# Designing a minibinder against a DUF4262 domain-containing protein

Target, DUF4262 domain-containing protein from Actinomycetes: MCWQCDNPGKSVGDYLDYIAGEITKYGWIVQSVEEDAVRASWAYTVGLTRTGRPELVVTGLPGEVSAGLLNEFASHLGHSDDTPVPGERITFENGGPSIELVELAEPSVHLLMAVGLYGKKIRGLQLVYADDEGRMPWERAYNDGQGGQPVLGSRATAPRGDDP

Starting binder: SLNFYDGFMGKPKSPEDLAFMLTHEYAARYRASGDPRDLEEAKKYAKALDVLIEERERERRRR

Predicted structure:
Amino acid sequence: MCWQCDNPGKSVGDYLDYIAGEITKYGWIVQSVEEDAVRASWAYTVGLTRTGRPELVVTGLPGEVSAGLLNEFASHLGHSDDTPVPGERITFENGGPSIELVELAEPSVHLLMAVGLYGKKIRGLQLVYADDEGRMPWERAYNDGQGGQPVLGSRATAPRGDDP
Amino acid sequence: SLNFYDGFMGKPKSPEDLAFMLTHEYAARYRASGDPRDLEEAKKYAKALDVLIEERERERRRR
């Protein structure tokens, strides 16, 4: 899908206007950044800032999978009136992966479309998901040592001392 | 779901390319308007571009 390809002669500013309309209508959208040879993919919500909430982020997943996870969690927050806290551990009732929330260190860098709409004071929370063995990306054995989920901030509960 | 998934560009373009396009867009707006808010937007995206370039270089060295 290429919005710009389908809208020749329109600018990134026009795209921001377009998604602002979609956000008013639907509450939020999910923006994707595809992987390349050097950098893993990520995806994030745009629109939660309108209601005083951090945008949600995942890394290392295909765009459709990312959108599913982000939409599910954003929906849950809307219905439960919960305020997500960095370091919080979440488990979905239907047996999805364990999640730990991590505050994004540089939302003005990774959430460009949200910055375009809401300015640089936005917040982001990354949904850091466990692998099939329940391991988190900061554990050496995560994904059988293959990594693949960059963590774009520091854990609120990170251990102190020499251990990474 | 009520939300939709959309990509600004069809083929992968780096987030650096996007930051550059945003910098250029708001710099052009500032030149036309004189509005300091447009200049501040352009500066944000230029700084984001610098950070993204540094991030890419760090990832390249890890490989």

All structures and binding effects described here were predicted by computation, and none were measured.

## 1. Gly7→Val

Gly7→Val, in the binder's N-terminal loop, reduced predicted binding. Glycine had only grazed target Met1, Trp3, Tyr15 and Gln31, whereas valine rested against Tyr15. That added contact did not explain the loss, but a branched side chain may have restricted a backbone that needed glycine's flexibility. The starting binder remained the parent.

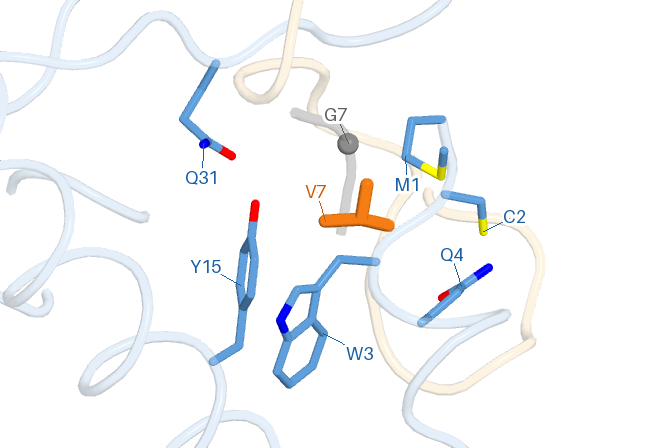
Gly7→Val near target Met1, Trp3, Tyr15 and Gln31, with the old residue in gray, the new one in orange and target residues in blue. Here and below, any dashes link polar atoms that lie close in one sampled model; the description keeps to bonds found in a majority of the models.

## 2. Leu2→Ile

With Leu2→Ile in the same loop, predicted binding was essentially unchanged. Both side chains lay against target Tyr26, suggesting that its ring accepted either hydrophobic shape. The mutation was not kept.

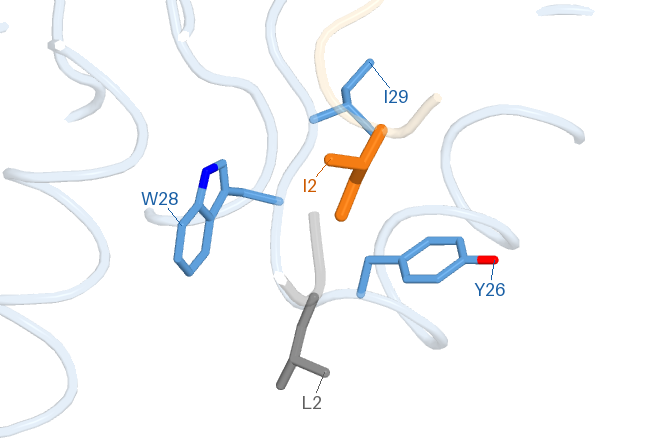
Leu2→Ile beside target Tyr26, Trp28 and Ile29, with the old binder overlaid on the new pose.

## 3. Arg63→Val

Arg63→Val, at the binder's C-terminus, left predicted binding about the same. Arginine had hydrogen-bonded to the backbone of target Ala37, while valine found no lasting partner. A bond at a probably mobile chain end seemed to be worth little. The parent was retained.

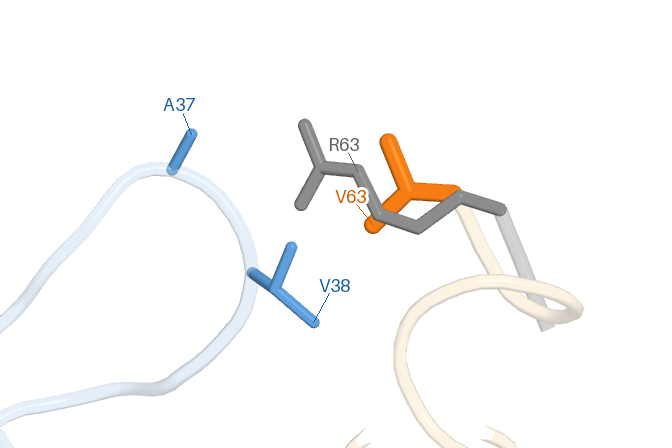
Arg63→Val with target Ala37 and Val38.

## 4. Glu55→Arg

Predicted binding was sharply reduced by Glu55→Arg in the binder's second helix. Glutamate had formed a salt bridge with target Arg39 and a hydrogen bond with target His110. The mutant could not be placed reliably, so its contacts were unknown. Reversing the charge plausibly turned attraction to Arg39 into repulsion, and the mutation was dropped.

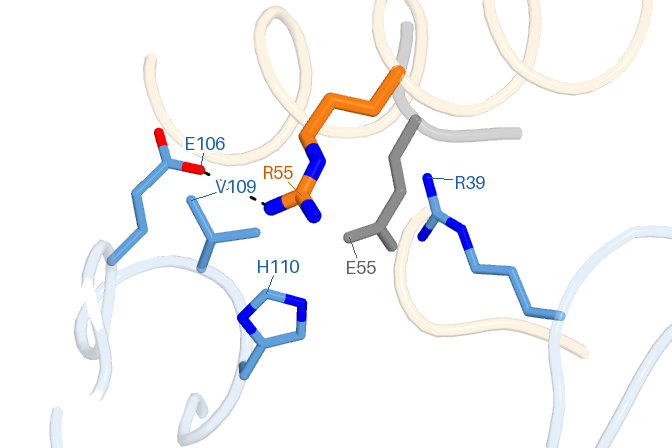
Glu55→Arg among target Arg39, Glu106, Val109 and His110.

## 5. Leu2→Met + Tyr26→Thr + Glu55→Asp + Arg56→Lys

Together, Leu2→Met + Tyr26→Thr + Glu55→Asp + Arg56→Lys greatly reduced predicted binding. In the parent, binder Leu2 had touched target Tyr26, while the binder's own Tyr26, in the first helix, had brushed target Leu16 and Gly116. Binder Glu55 and Arg56 had formed salt bridges with target Arg39 and Asp36, respectively.

No dependable pose emerged, and the design was discarded. Aspartate and lysine preserved the charges but may have lacked the reach for those bridges, although no single mutation could be blamed.

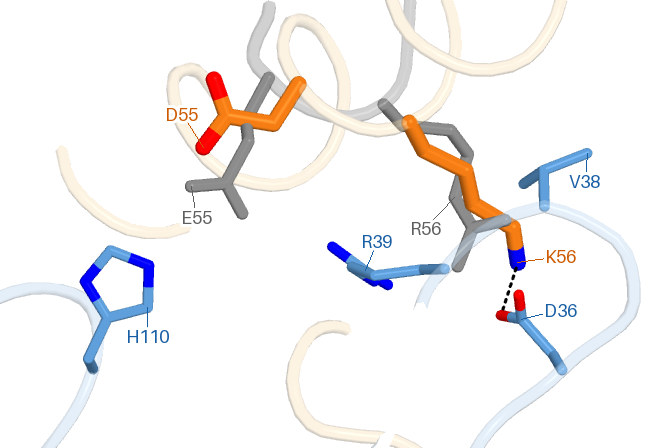
Glu55→Asp + Arg56→Lys near target Asp36, Val38, Arg39 and His110.

## 6. Phe8→Tyr + Pro15→Gln + Glu25→His + Ala48→Tyr

The design with Phe8→Tyr + Pro15→Gln + Glu25→His + Ala48→Tyr had much reduced predicted binding. Binder Phe8 had nestled among target Trp3, Gln4, Val12 and Tyr15, with main-chain hydrogen bonds to Trp3 and Gln4. On the binder's helices, Pro15 had met target Val33 and Trp42, Glu25 target Val12, and Ala48 target Val109.

The mutant's placement was uncertain. A bulky tyrosine at position 48 might have crowded Val109, but that was only one possible cause. The parent stayed.

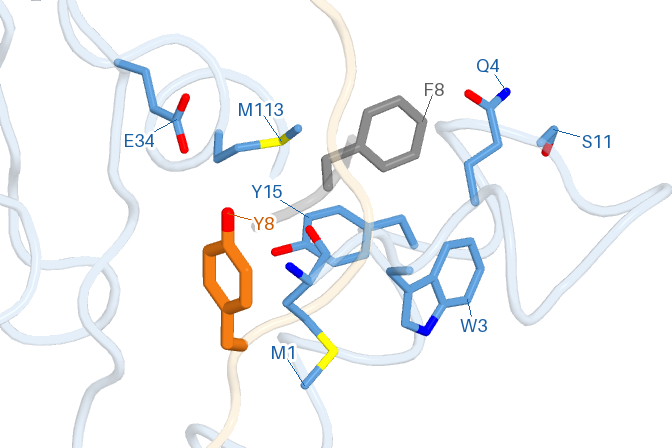
Phe8→Tyr near target Trp3, Gln4, Ser11 and Tyr15, with the variant overlaid on the parent's pose.

## 7. Asp6→Trp

Asp6→Trp, in the binder's N-terminal loop, made no appreciable difference to predicted binding. Aspartate had skimmed several target residues, including Tyr15 and Tyr18. Tryptophan lay against target Tyr15 and hydrogen-bonded to it, yet these contacts brought no evident benefit. It was not carried forward.

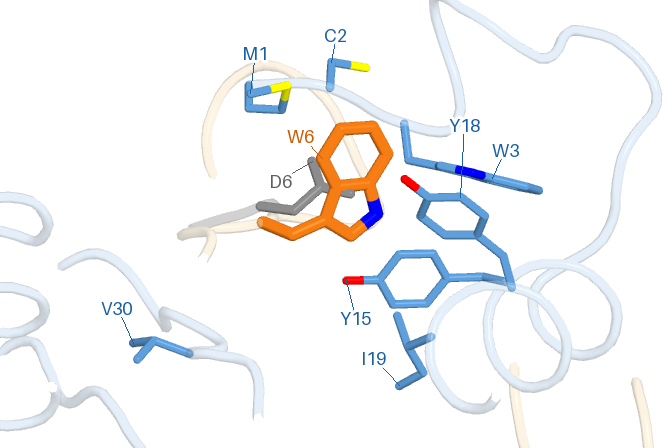
Asp6→Trp with target Met1, Trp3, Tyr15, Tyr18 and Val30.

## 8. Asn3→Ile + Tyr5→Gln + Glu25→Leu + Glu55→Arg

Predicted binding fell steeply with Asn3→Ile + Tyr5→Gln + Glu25→Leu + Glu55→Arg. Binder Asn3 and Tyr5 had hydrogen-bonded to target Trp28 and Ser32, respectively, and binder Glu25 had leaned on target Val12. The new complex was too uncertain to interpret and was set aside. Glu55→Arg had caused a large loss alone, so the other mutations could not be judged.

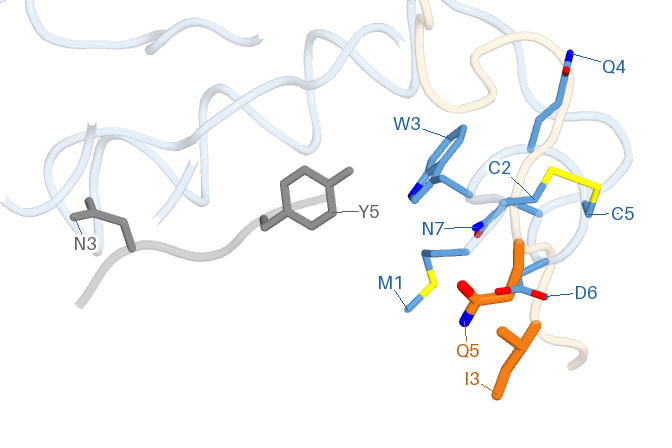
Asn3→Ile + Tyr5→Gln with target Met1 through Asn7, the variant superimposed on the parent's pose.

## 9. Leu2→Phe + Glu16→Asn + Glu55→Pro + Arg56→His

Leu2→Phe + Glu16→Asn + Glu55→Pro + Arg56→His strongly reduced predicted binding and gave no trustworthy pose. Besides altering the residue against target Tyr26, the set removed both glutamates paired with target Arg39 and the arginine paired with target Asp36. Proline may also have distorted the second helix. These effects could not be separated, and the parent was kept.

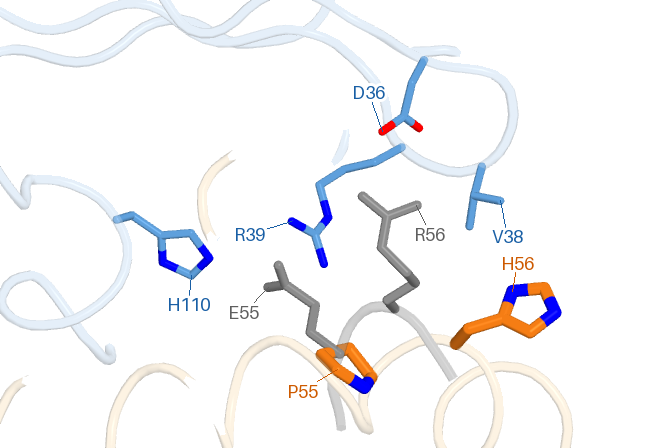
Glu55→Pro + Arg56→His near target Asp36, Val38, Arg39 and His110, with the variant placed on the parent's pose.

## 10. Arg60→Lys

Predicted binding held steady with Arg60→Lys, late in the binder's second helix. Either side chain rested on target Val38, consistent with their similar aliphatic stems. Elsewhere, binder Asp6 gained a hydrogen bond to the backbone of target Met1, and binder Arg63 lost its bond to target Ala37. The mutation was not adopted.

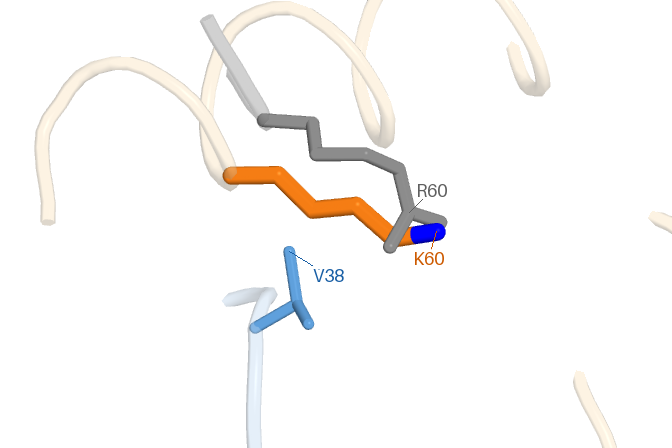
Arg60→Lys beside target Val38.

## 11. Tyr45→Leu

Tyr45→Leu, in the binder's second helix, improved predicted binding. Tyrosine had contacted target Leu112 and Val115 and hydrogen-bonded to the Gly116 backbone, while leucine kept only Val115. However, binder Ala19 and Leu22 now reached target Leu112, and Leu22 exchanged target Val12 for Leu16. The smaller residue may have let the first helix settle onto this hydrophobic patch. This design became the parent.

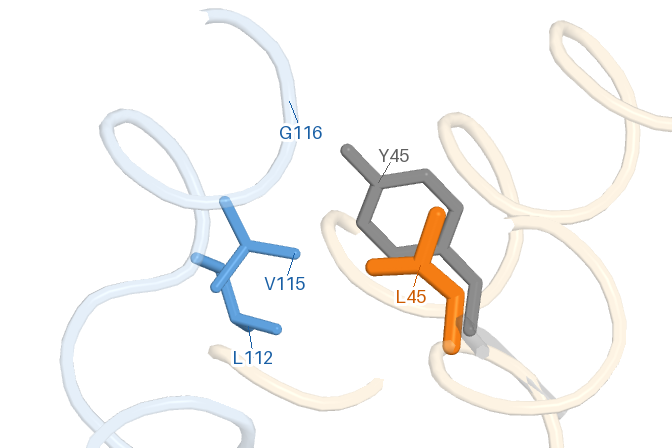
Tyr45→Leu with target Leu112, Val115 and Gly116.

## 12. Phe8→Ile + Tyr26→Phe + Glu41→Lys + Leu52→Tyr

Combining Phe8→Ile + Tyr26→Phe + Glu41→Lys + Leu52→Tyr greatly reduced predicted binding. Binder Ile8 lost phenylalanine's hold on target Trp3 and Tyr15. Binder Phe26 touched target Leu16 and Gly116 but lacked tyrosine's hydrogen bond to the Gly116 backbone. Binder Lys41 gave up the contact with target Gly119.

At binder position 52, leucine had rested on target Val109, whereas tyrosine also spread over Arg39, Trp42 and Leu112. The binder shifted, separating its Glu16 from target Arg39 and its Leu18 and Ala19 from target Leu112. The larger ring may have displaced the first helix, though it was never tested alone. The design was dropped.

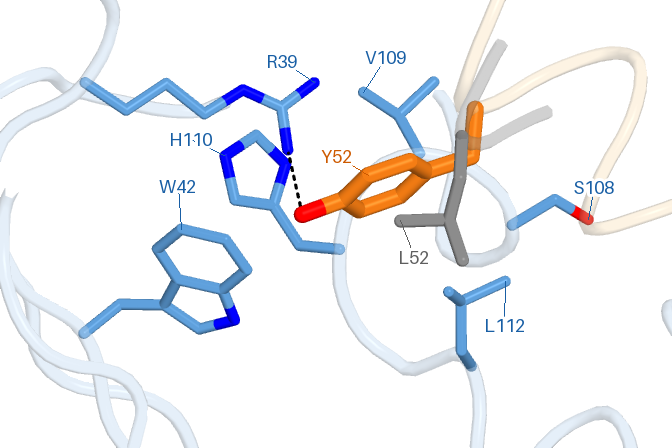
Leu52→Tyr among target Arg39, Trp42, Val109 and Leu112, with the old binder overlaid on the new pose.

## 13. Glu55→Ile

Predicted binding was reduced by Glu55→Ile. In this parent, binder Glu55 had shown no salt bridge and sat near the like-charged target Glu106, so its direct contacts did not explain the result. Isoleucine made no stable contact, and target Arg39 lost both a backbone hydrogen bond with binder Leu52 and its packing with binder Arg56. Glutamate may have helped hold Arg39 near this helix, and it was retained.

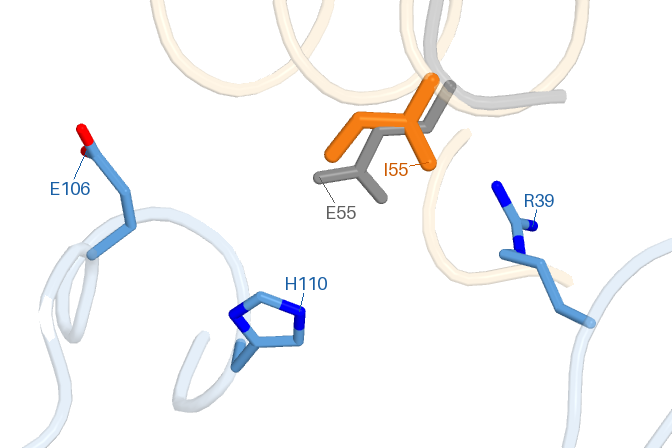
Glu55→Ile near target Arg39, Glu106 and His110.

## 14. Glu41→Ile

With Glu41→Ile, early in the binder's second helix, predicted binding improved. Both residues lay against target Gly119, but a nonpolar side chain was probably cheaper to bury there than a carboxylate. Binder Leu22 gained contacts with target Val12 and Met113, and binder Tyr5 with target Ser32. Meanwhile, binder Glu25, Arg56 and Arg63 lost contacts with target Gly13, Arg39 and Val38, respectively. The new parent carried Ile41 and Leu45.

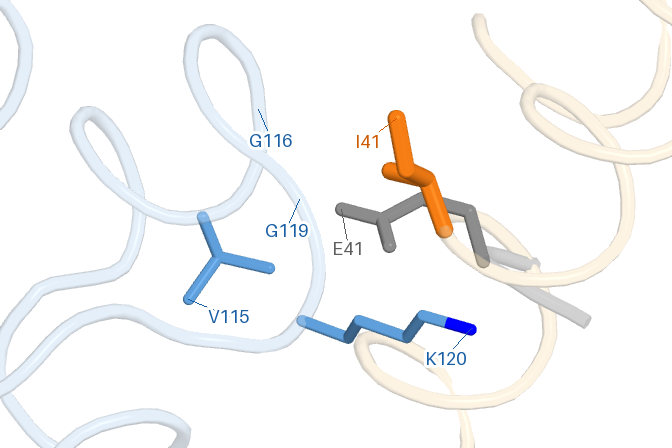
Glu41→Ile with target Val115, Gly116, Gly119 and Lys120.

## 15. Tyr5→Phe + Met9→Arg + Pro15→Lys + Glu59→Asp

Tyr5→Phe + Met9→Arg + Pro15→Lys + Glu59→Asp sharply reduced predicted binding. The binder moved on the target, with its Phe5 loosening from target Ser32 and Gly63 and its Asp59 from target Val38. Binder Arg9 engaged target Gln4, which methionine had only brushed.

Binder Pro15 had fitted against target Val33 and Trp42. Lysine kept Trp42 and hydrogen-bonded to target His110, but brought a positive charge close to target Arg39. That repulsion was a plausible contributor, though not isolated. None of these mutations was kept.

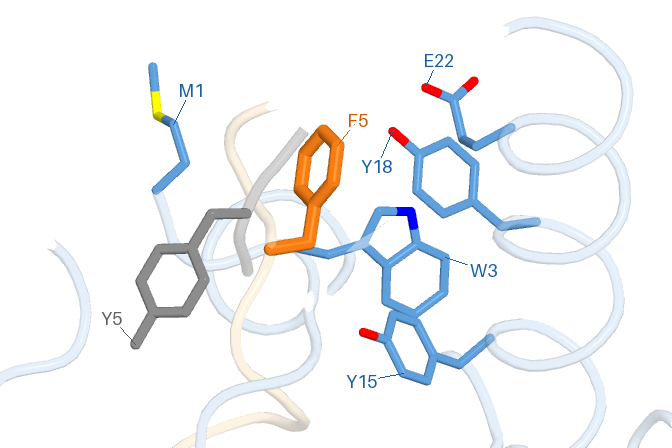
Tyr5→Phe with target Met1, Trp3, Tyr15, Tyr18 and Glu22, the old binder superimposed on the new pose.

## 16. Phe8→Ile + Phe20→Tyr + Ile41→Glu + Glu59→Arg

After Phe8→Ile + Phe20→Tyr + Ile41→Glu + Glu59→Arg, predicted binding was greatly reduced. Binder Phe8 had sat among target Trp3, Gln4, Ser11, Val12 and Tyr15, none of which isoleucine held. Binder Glu41 only skirted target Gly119, where isoleucine had packed. Position 20 stayed off the interface, and binder Arg59 kept the contact with target Val38 while adding a bond to its backbone.

Undoing the favorable Ile41 probably contributed, as may the loss of the ring at position 8. The parent was retained.

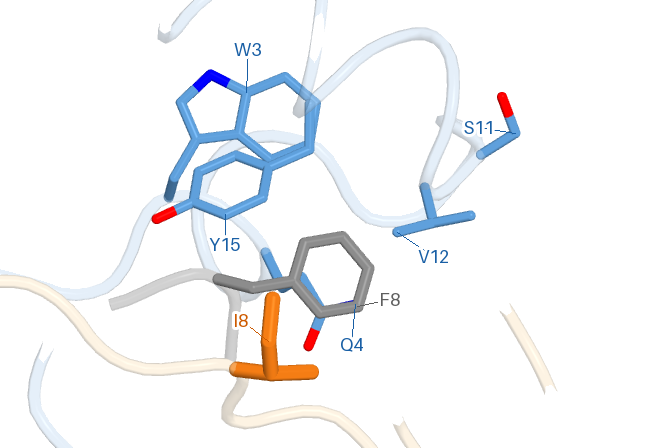
Phe8→Ile among target Trp3, Gln4, Ser11, Val12 and Tyr15.

## 17. Met21→Phe + Lys44→Ile + Leu45→Tyr + Val51→Arg

Met21→Phe + Lys44→Ile + Leu45→Tyr + Val51→Arg improved predicted binding. In the binder's first helix, Phe21 took over methionine's contact with target Val12. In the second, Ile44 lost target Ser108 but kept Val115 and Lys120, removing a positive charge beside that lysine. The restored Tyr45 extended from target Val115 to Leu112 and Gly116, hydrogen-bonding to the backbone of both. Binder Arg51 preserved valine's contact with target Val109 and added a salt bridge to target Glu106.

Elsewhere, binder Glu55 regained its bond to target His110, while binder Leu22 lost target Leu112 and Met113. Better charge matching was a reasonable explanation, but the gain belonged to the whole set, particularly as leucine had earlier outperformed tyrosine at position 45. This design became the parent.

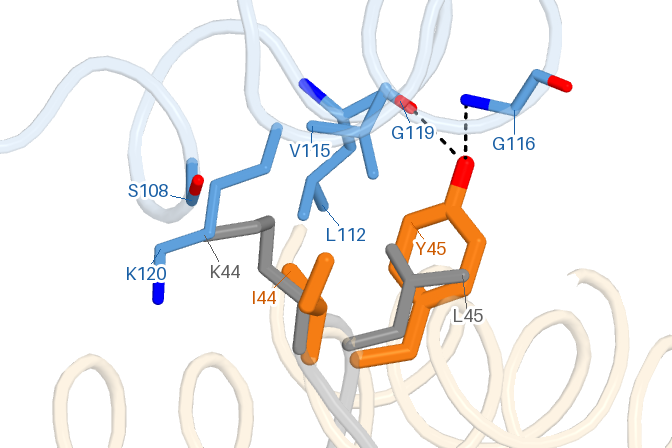
Lys44→Ile + Leu45→Tyr with target Ser108, Leu112, Val115, Gly116 and Lys120.

## 18. Asp17→Glu

Asp17→Glu, in the binder's first helix, left predicted binding effectively unchanged. Neither acid made persistent contact with the target. Binder Phe8 lost its main-chain bond to target Trp3, and binder Leu18 its contact with target Met113, at no clear cost. The mutation was not kept.

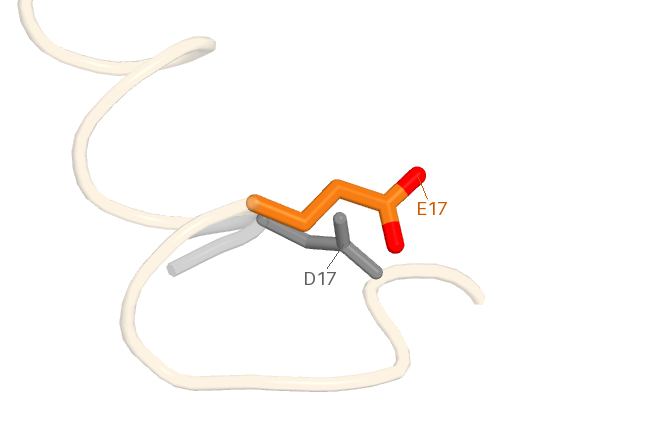
Asp17→Glu, with no target residue near enough to be drawn.

## The best design

Design 17 was the best overall, with a confidently modelled interface and predicted binding greatly improved over the start. Its net mutations were Met21→Phe + Glu41→Ile + Lys44→Ile + Val51→Arg.

Final binder: SLNFYDGFMGKPKSPEDLAFFLTHEYAARYRASGDPRDLEIAKIYAKALDRLIEERERERRRR

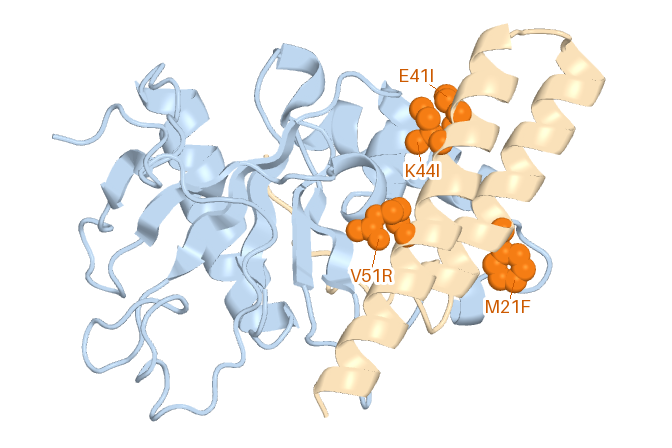
The final complex, with the target in pale blue, the binder in pale orange and side chains that differ from the start as orange spheres.

## What the predictions favored

The predictions favored largely nonpolar coverage of the target surface from Val109 to Lys120, supplied by binder Leu18, Ala19, Tyr26, Ile44, Tyr45, Ala48 and Leu52. Isoleucine was preferred to glutamate at binder position 41, although its contact was absent from the final model, and position 45 accommodated leucine or tyrosine. Binder Phe21 and Leu22 covered target Val12, while binder Pro15 fitted against target Val33 and Trp42.

Charged target residues were best met by opposite charges: binder Glu16 and Glu55 for target Arg39, binder Arg51 for target Glu106, and binder Arg56 for target Asp36. The evidence was clearest for Glu55, where isoleucine reduced predicted binding and arginine reduced it greatly. Binder positions 2, 6, 17, 60 and 63 tolerated their single mutations without gain.

The changes to avoid were replacing binder Glu55, especially with a positive residue near target Arg39, and putting valine in place of binder Gly7. On the weaker evidence of combined mutations, the predictions also favored keeping binder Phe8 and Pro15 and avoiding bulky rings at positions 48 and 52.